Side-chain recognition between a minibinder and a JAB domain-containing protein

The target, a JAB domain-containing protein from Pseudomonadota: MLDNTLLANIYAHGEKTYPEESCGFIAADGTVYEGTNIQNDLNKRDPALYPRTAKNGYSFSIKDVRALEGSFSSANPATIIYHSHPDVGAYFSSEDKDKALYMGEPIYDVNYLVADINNGCARGAKLFAYRNGDYTCIAQYDAHGFLQTETE

The starting design, an 87-residue minibinder: SLRERAKDYAKEMAEELGSAIYLAIYKILEKRKNFSPDELRLIFRFLHLLAAEPHPEYEIAKMMAGVPGSEFLFKTPEMAEVMRAHQ

The site includes a target helix that presents nonpolar Ile62 and Val65 beside charged Arg66 and Glu69. It extends to the target's Arg45, Tyr50 and Phe60, and to a loop carrying Tyr102, Ile107 and Tyr108. The binder meets this surface with its third and fourth helices and the loop between them.

All structures and binding effects described here are predicted by computation, and none has been measured. Each mutant is made from and compared with the baseline, the best design so far.

1. Binder glutamate 53 to aspartate is paired with glutamate 59 to threonine. Glu53, in the loop, rests against target Val65, while Glu59, in helix 4, grazes target Ile62. Predicted affinity decreases. The mutant has no reliable modelled pose, so contacts cannot explain the loss.

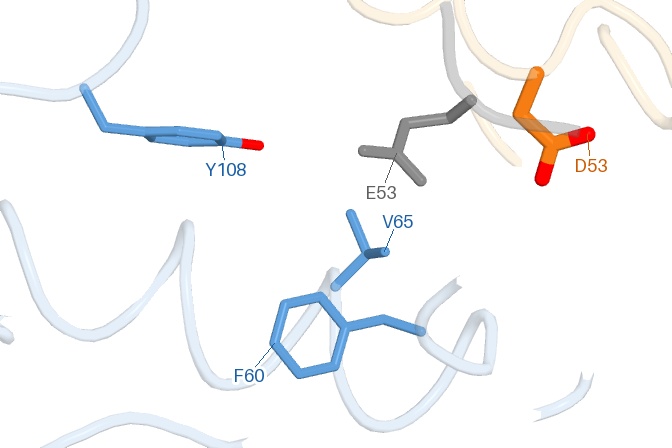
Glutamate 53 to aspartate, overlaid on the baseline pose near target Phe60, Val65 and Tyr108, with the old side chain gray, the new one orange and target residues blue. Dashes in these pictures mark polar contacts in a single prediction; the description keeps to bonds found in a majority of the models.

2. Helix 3 takes two mutations, phenylalanine 44 to arginine and arginine 45 to methionine. Phe44 has no steady partner, whereas Arg45 forms a salt bridge with target Glu69. The pair is expected to hurt. No dependable complex emerges, but methionine cannot pair with a carboxylate, which may contribute.

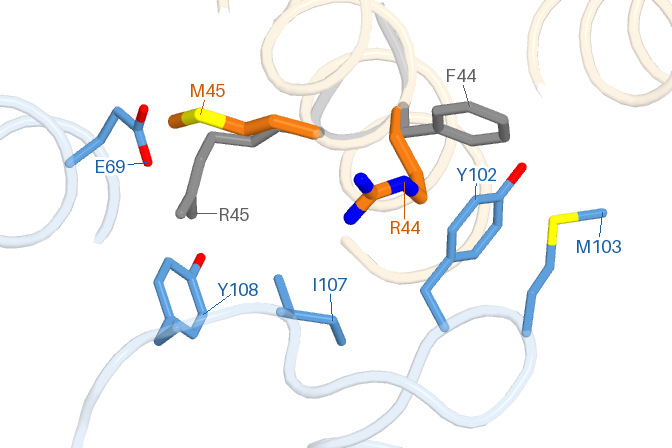
Arginine 45 to methionine and phenylalanine 44 to arginine, overlaid on the baseline pose near target Glu69, Tyr102 and Met103.

3. This mutant combines arginine 45 to lysine, leucine 47 to isoleucine and glutamate 59 to asparagine. The arginine pairs with target Glu69, and the other two brush target Tyr102 and Ile62, respectively. Computed binding goes down, and the placement is uncertain. Keeping a positive charge at position 45 is not enough in this combination.

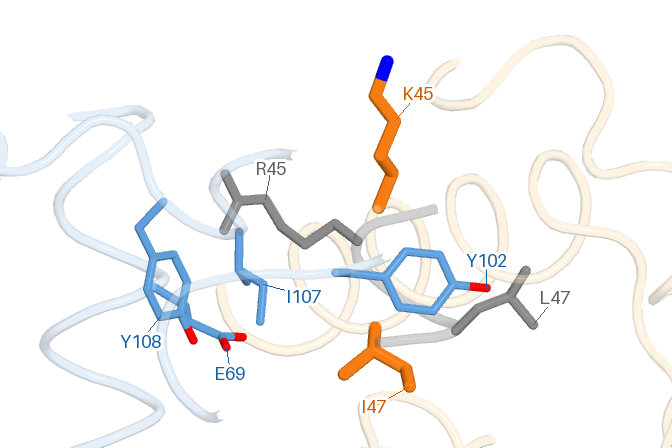
Arginine 45 to lysine and leucine 47 to isoleucine, with target Glu69 and Tyr102.

4. Proline 54 to valine accompanies methionine 64 to arginine. The loop proline lies against target Leu42 and Tyr50, its backbone hydrogen-bonded to target Arg45; Met64 scarcely reaches target Glu69. Predicted affinity falls, leaving the starting design as the baseline. With no trustworthy pose, a loss of loop rigidity is only a possible cause.

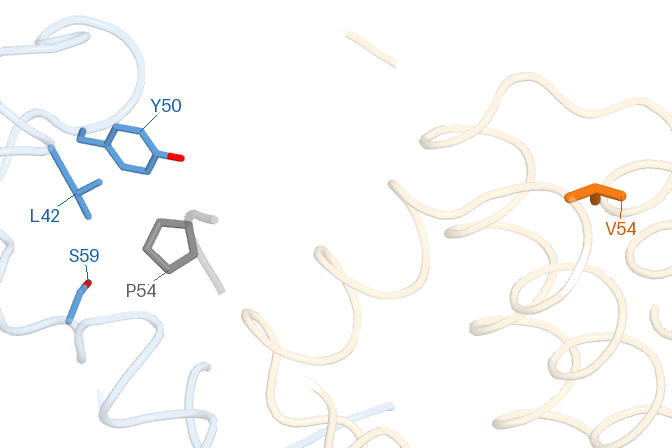
Proline 54 to valine, overlaid on the baseline pose beside target Leu42 and Tyr50.

5. The loop receives glutamate 53 to tyrosine and proline 56 to aspartate. Glu53 contacts target Val65, and Pro56 has no consistent contact. Computed binding goes up sharply, and this mutant becomes the baseline. Tyr53 keeps the Val65 contact and hydrogen-bonds to the backbone of target Phe60, while Asp56 forms a salt bridge with target Arg45 and touches target Ile62. These polar pairings plausibly anchor the loop, though neither mutation can be credited alone.

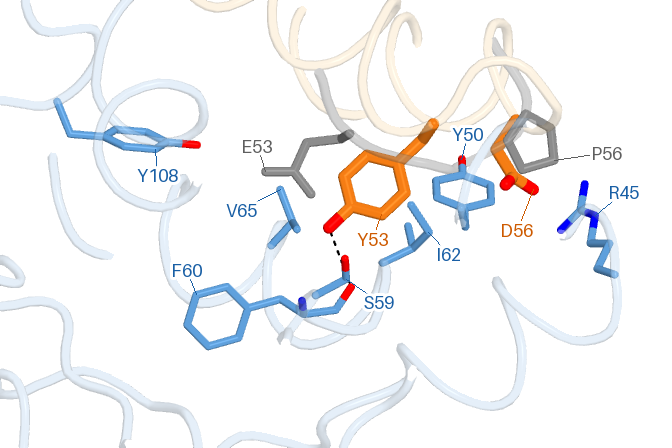
Glutamate 53 to tyrosine and proline 56 to aspartate, with target Arg45, Phe60, Ile62 and Val65.

6. The mutations are leucine 49 to phenylalanine, aspartate 56 to glycine and glutamate 59 to tryptophan. Binder Leu49 now sits against target Val65, Asp56 pairs with target Arg45, and both Asp56 and Glu59 meet target Ile62. The set is expected to hurt greatly. The pose is unresolved, but glycine cannot keep the salt bridge, and the rings may crowd the target helix.

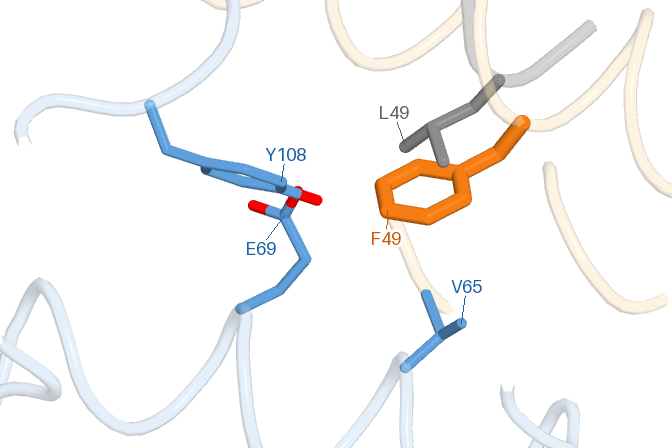
Leucine 49 to phenylalanine, with target Val65, Glu69 and Tyr108.

7. In helix 4, isoleucine 60 to valine joins methionine 63 to phenylalanine. Ile60 skims target Ile62, and Met63 lies across target Val65, Arg66 and Glu69. Predicted affinity decreases. Phe63 retains those partners and adds Ile62, which Val60 still only skims. Extra contact need not mean better fit, and the rigid ring may suit this surface poorly.

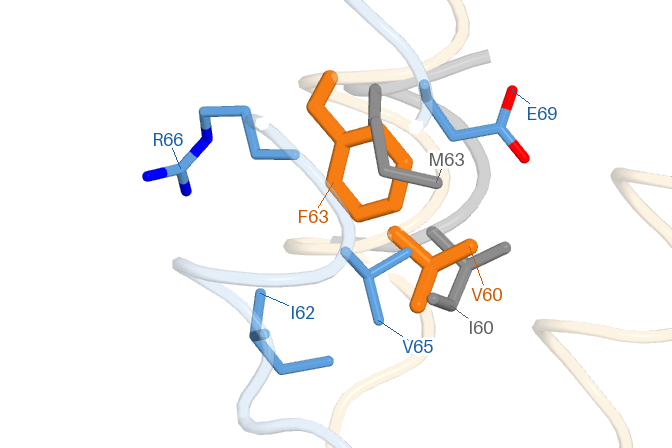
Methionine 63 to phenylalanine and isoleucine 60 to valine, with target Ile62, Val65, Arg66 and Glu69.

8. Arginine 45 to tyrosine comes with histidine 55 to glutamate. The arginine bridges to target Glu69 and leans on target Ile107 and Tyr108; the loop histidine touches target Arg45 and hydrogen-bonds to target Asp46. Computed binding drops steeply. Tyr45 keeps the same neighbours but offers Glu69 a hydrogen bond in place of a charge pair, while Glu55 trades the Asp46 bond for a salt bridge with target Arg45. The lost interactions probably outweigh their replacements.

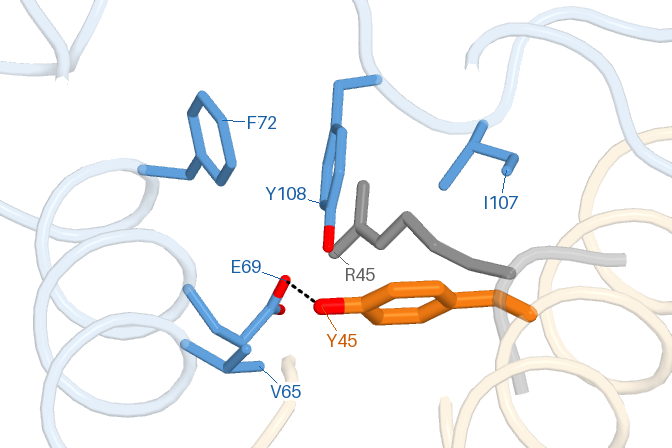
Arginine 45 to tyrosine, with target Glu69, Ile107 and Tyr108.

9. Arginine 45 to phenylalanine is combined with glutamate 59 to arginine. The original arginine engages target Glu69, Ile107 and Tyr108, and the glutamate rests on target Ile62. A large decrease in predicted affinity follows. No binding mode is well supported, although leaving Glu69 without its positive partner is a plausible cost.

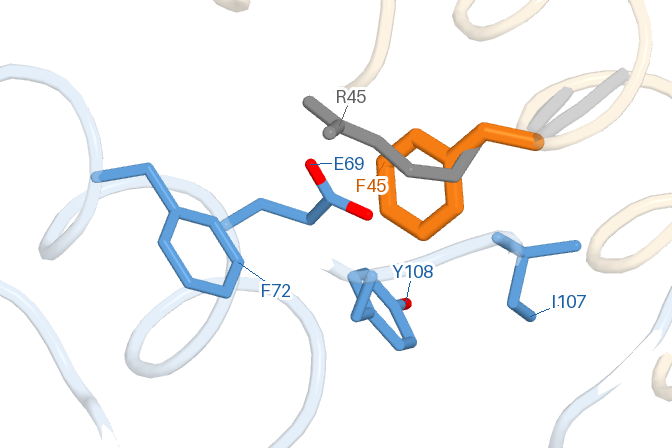
Arginine 45 to phenylalanine, overlaid on the baseline pose near target Glu69, Phe72, Ile107 and Tyr108.

10. A single mutation, methionine 63 to valine, alters the residue spanning target Val65, Arg66 and Glu69. It is expected to help and is carried into the baseline. Val63 holds the same partners, while binder Arg45 gains packing against Glu69 and a hydrogen bond to the backbone of target Ile107. Binder Glu59 loses its packing against target Ile62. A compact, branched side chain may let the helices settle together more comfortably.

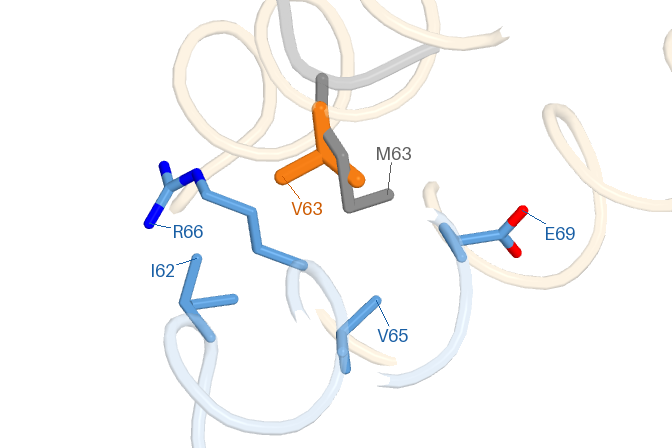
Methionine 63 to valine, with target Val65, Arg66 and Glu69.

11. Arginine 45 to tyrosine returns, now with glutamate 59 to leucine. In this baseline both original residues form salt bridges, to target Glu69 and Arg66 respectively. Computed binding goes down by a wide margin. The geometry is uncertain, but neither neutral replacement can supply a charge pair, which likely matters.

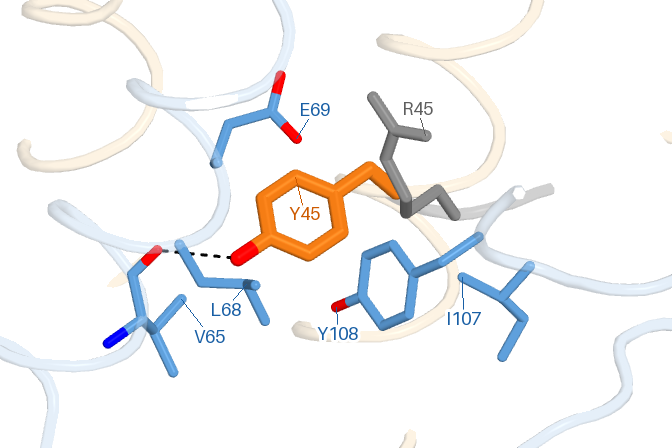
Arginine 45 to tyrosine, with target Val65, Leu68, Glu69 and Tyr108.

12. This mutant carries arginine 45 to phenylalanine, aspartate 56 to glutamine and valine 63 to isoleucine. The arginine pairs with target Glu69, the aspartate pairs with target Arg45, and the valine covers target Val65, Arg66 and Glu69. Predicted affinity decreases greatly, with no credible pose. The removal of both charges is a likely cause, and it obscures any effect of Ile63.

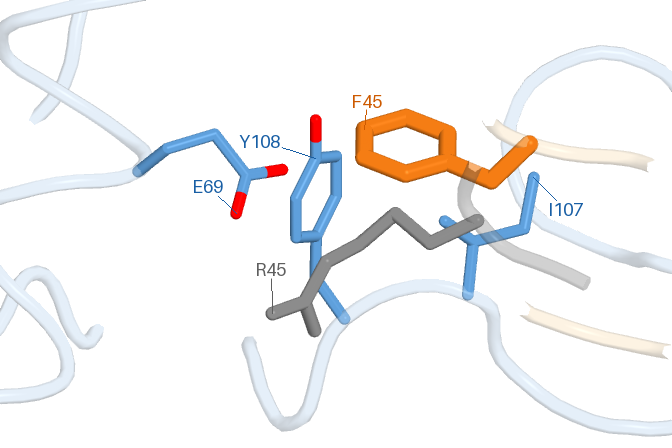
Arginine 45 to phenylalanine, with target Glu69, Ile107 and Tyr108.

13. Leucine 49 to isoleucine and isoleucine 60 to methionine change residues that contact target Val65 and Ile62, respectively. Together they are expected to hurt. Met60 stays on Ile62, but Ile49 shifts to target Glu69, and binder Arg45 loses its packing there and its hydrogen bond to target Ile107. Even conservative swaps may disturb a neighbour's fit.

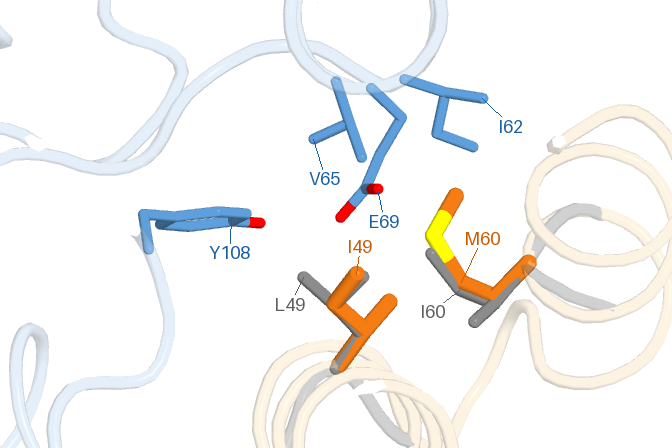
Leucine 49 to isoleucine and isoleucine 60 to methionine, with target Ile62, Val65 and Glu69.

14. Leucine 47 to tyrosine, tyrosine 53 to arginine and aspartate 56 to asparagine come together. Leu47 touches target Tyr102, Tyr53 engages target Phe60, Ile62 and Val65, and Asp56 pairs with target Arg45. Computed binding falls sharply. Tyr47 still meets Tyr102, and Arg53 keeps the Phe60 backbone bond but leaves Val65 for target Leu42. Asn56 loses the salt bridge, as does binder Glu59 with target Arg66. A more positive loop probably fits poorly beside target Arg45.

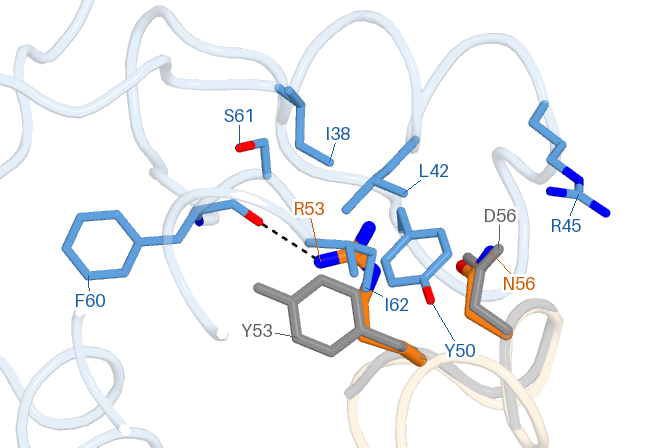
Tyrosine 53 to arginine and aspartate 56 to asparagine, with target Leu42, Arg45, Phe60 and Ile62.

15. Leucine 49 to lysine is paired with histidine 55 to glutamate. The leucine contacts target Val65, and the histidine contacts target Arg45 and Asp46. Predicted affinity is essentially unchanged, so the baseline stands. Lys49 adds a salt bridge to target Glu69 and a hydrogen bond to target Tyr108. Glu55 pairs with target Arg45 but sits near the like charge of Asp46, so gains and penalties may cancel.

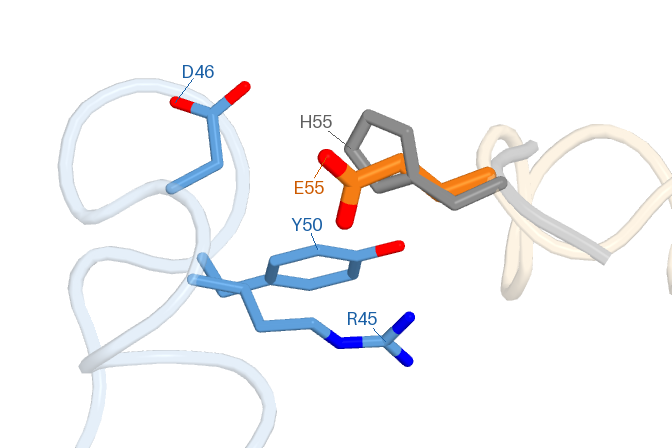
Histidine 55 to glutamate, with target Arg45, Asp46 and Tyr50.

16. The mutations are tyrosine 9 to arginine, histidine 48 to alanine and valine 63 to isoleucine. Tyr9, in helix 1, grazes target Tyr102 and Met103; His48, in helix 3, touches target Lys99 and Ile107 and hydrogen-bonds to the Lys99 backbone; Val63 spans target Val65, Arg66 and Glu69. Predicted affinity increases, and all three are kept. Arg9 hydrogen-bonds to Tyr102 and lies against Met103, Ala48 meets Tyr102 and Ile107, and Ile63 retains valine's partners. Binder Arg5 also gains a salt bridge to target Glu105. Closer engagement of this target loop may explain the gain, though no mutation is isolated.

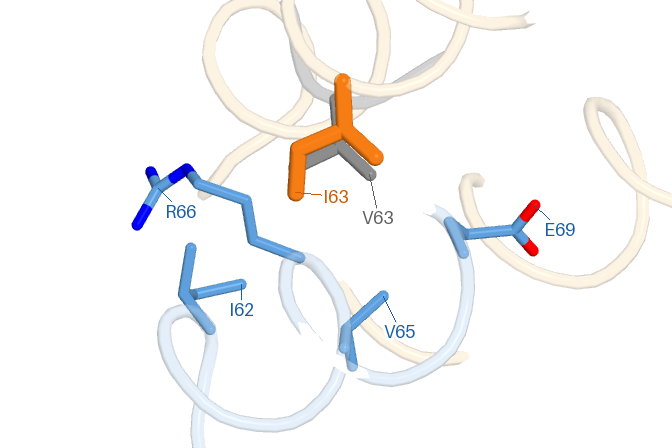
Valine 63 to isoleucine, with target Val65, Arg66 and Glu69.

Mutant 16 is the best design overall, with a confidently modelled interface and predicted binding far above that of the start. It carries Arg9, Ala48, Tyr53, Asp56 and Ile63.

Its sequence: SLRERAKDRAKEMAEELGSAIYLAIYKILEKRKNFSPDELRLIFRFLALLAAYPHDEYEIAKIMAGVPGSEFLFKTPEMAEVMRAHQ

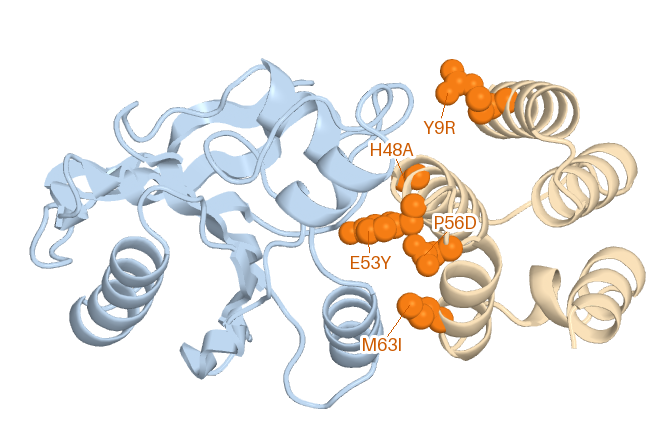
The whole final complex, with the target pale blue, the binder pale orange and side chains that differ from the start as orange spheres.

The predictions favor nonpolar contact along the target helix, bordered by matched charges. Binder position 45 is best left as arginine, which pairs with target Glu69 while lying against target Ile107 and Tyr108. Position 63 suits a compact, branched valine or isoleucine, with Leu49 nearby on target Val65 and Glu59 opposite target Arg66. In the binder loop, the favored combination is tyrosine at 53, reaching the backbone of target Phe60, and aspartate at 56, near target Arg45 and Ile62, with Pro54 and His55 retained. Arginine at 9 and alanine at 48, seen only together, suit the target loop around Tyr102.

The same predictions argue against neutral residues at binder positions 45 and 56, aromatic rings at 49 and 63, and a positive charge at 53, although each of these cautions rests on mutants with more than one change.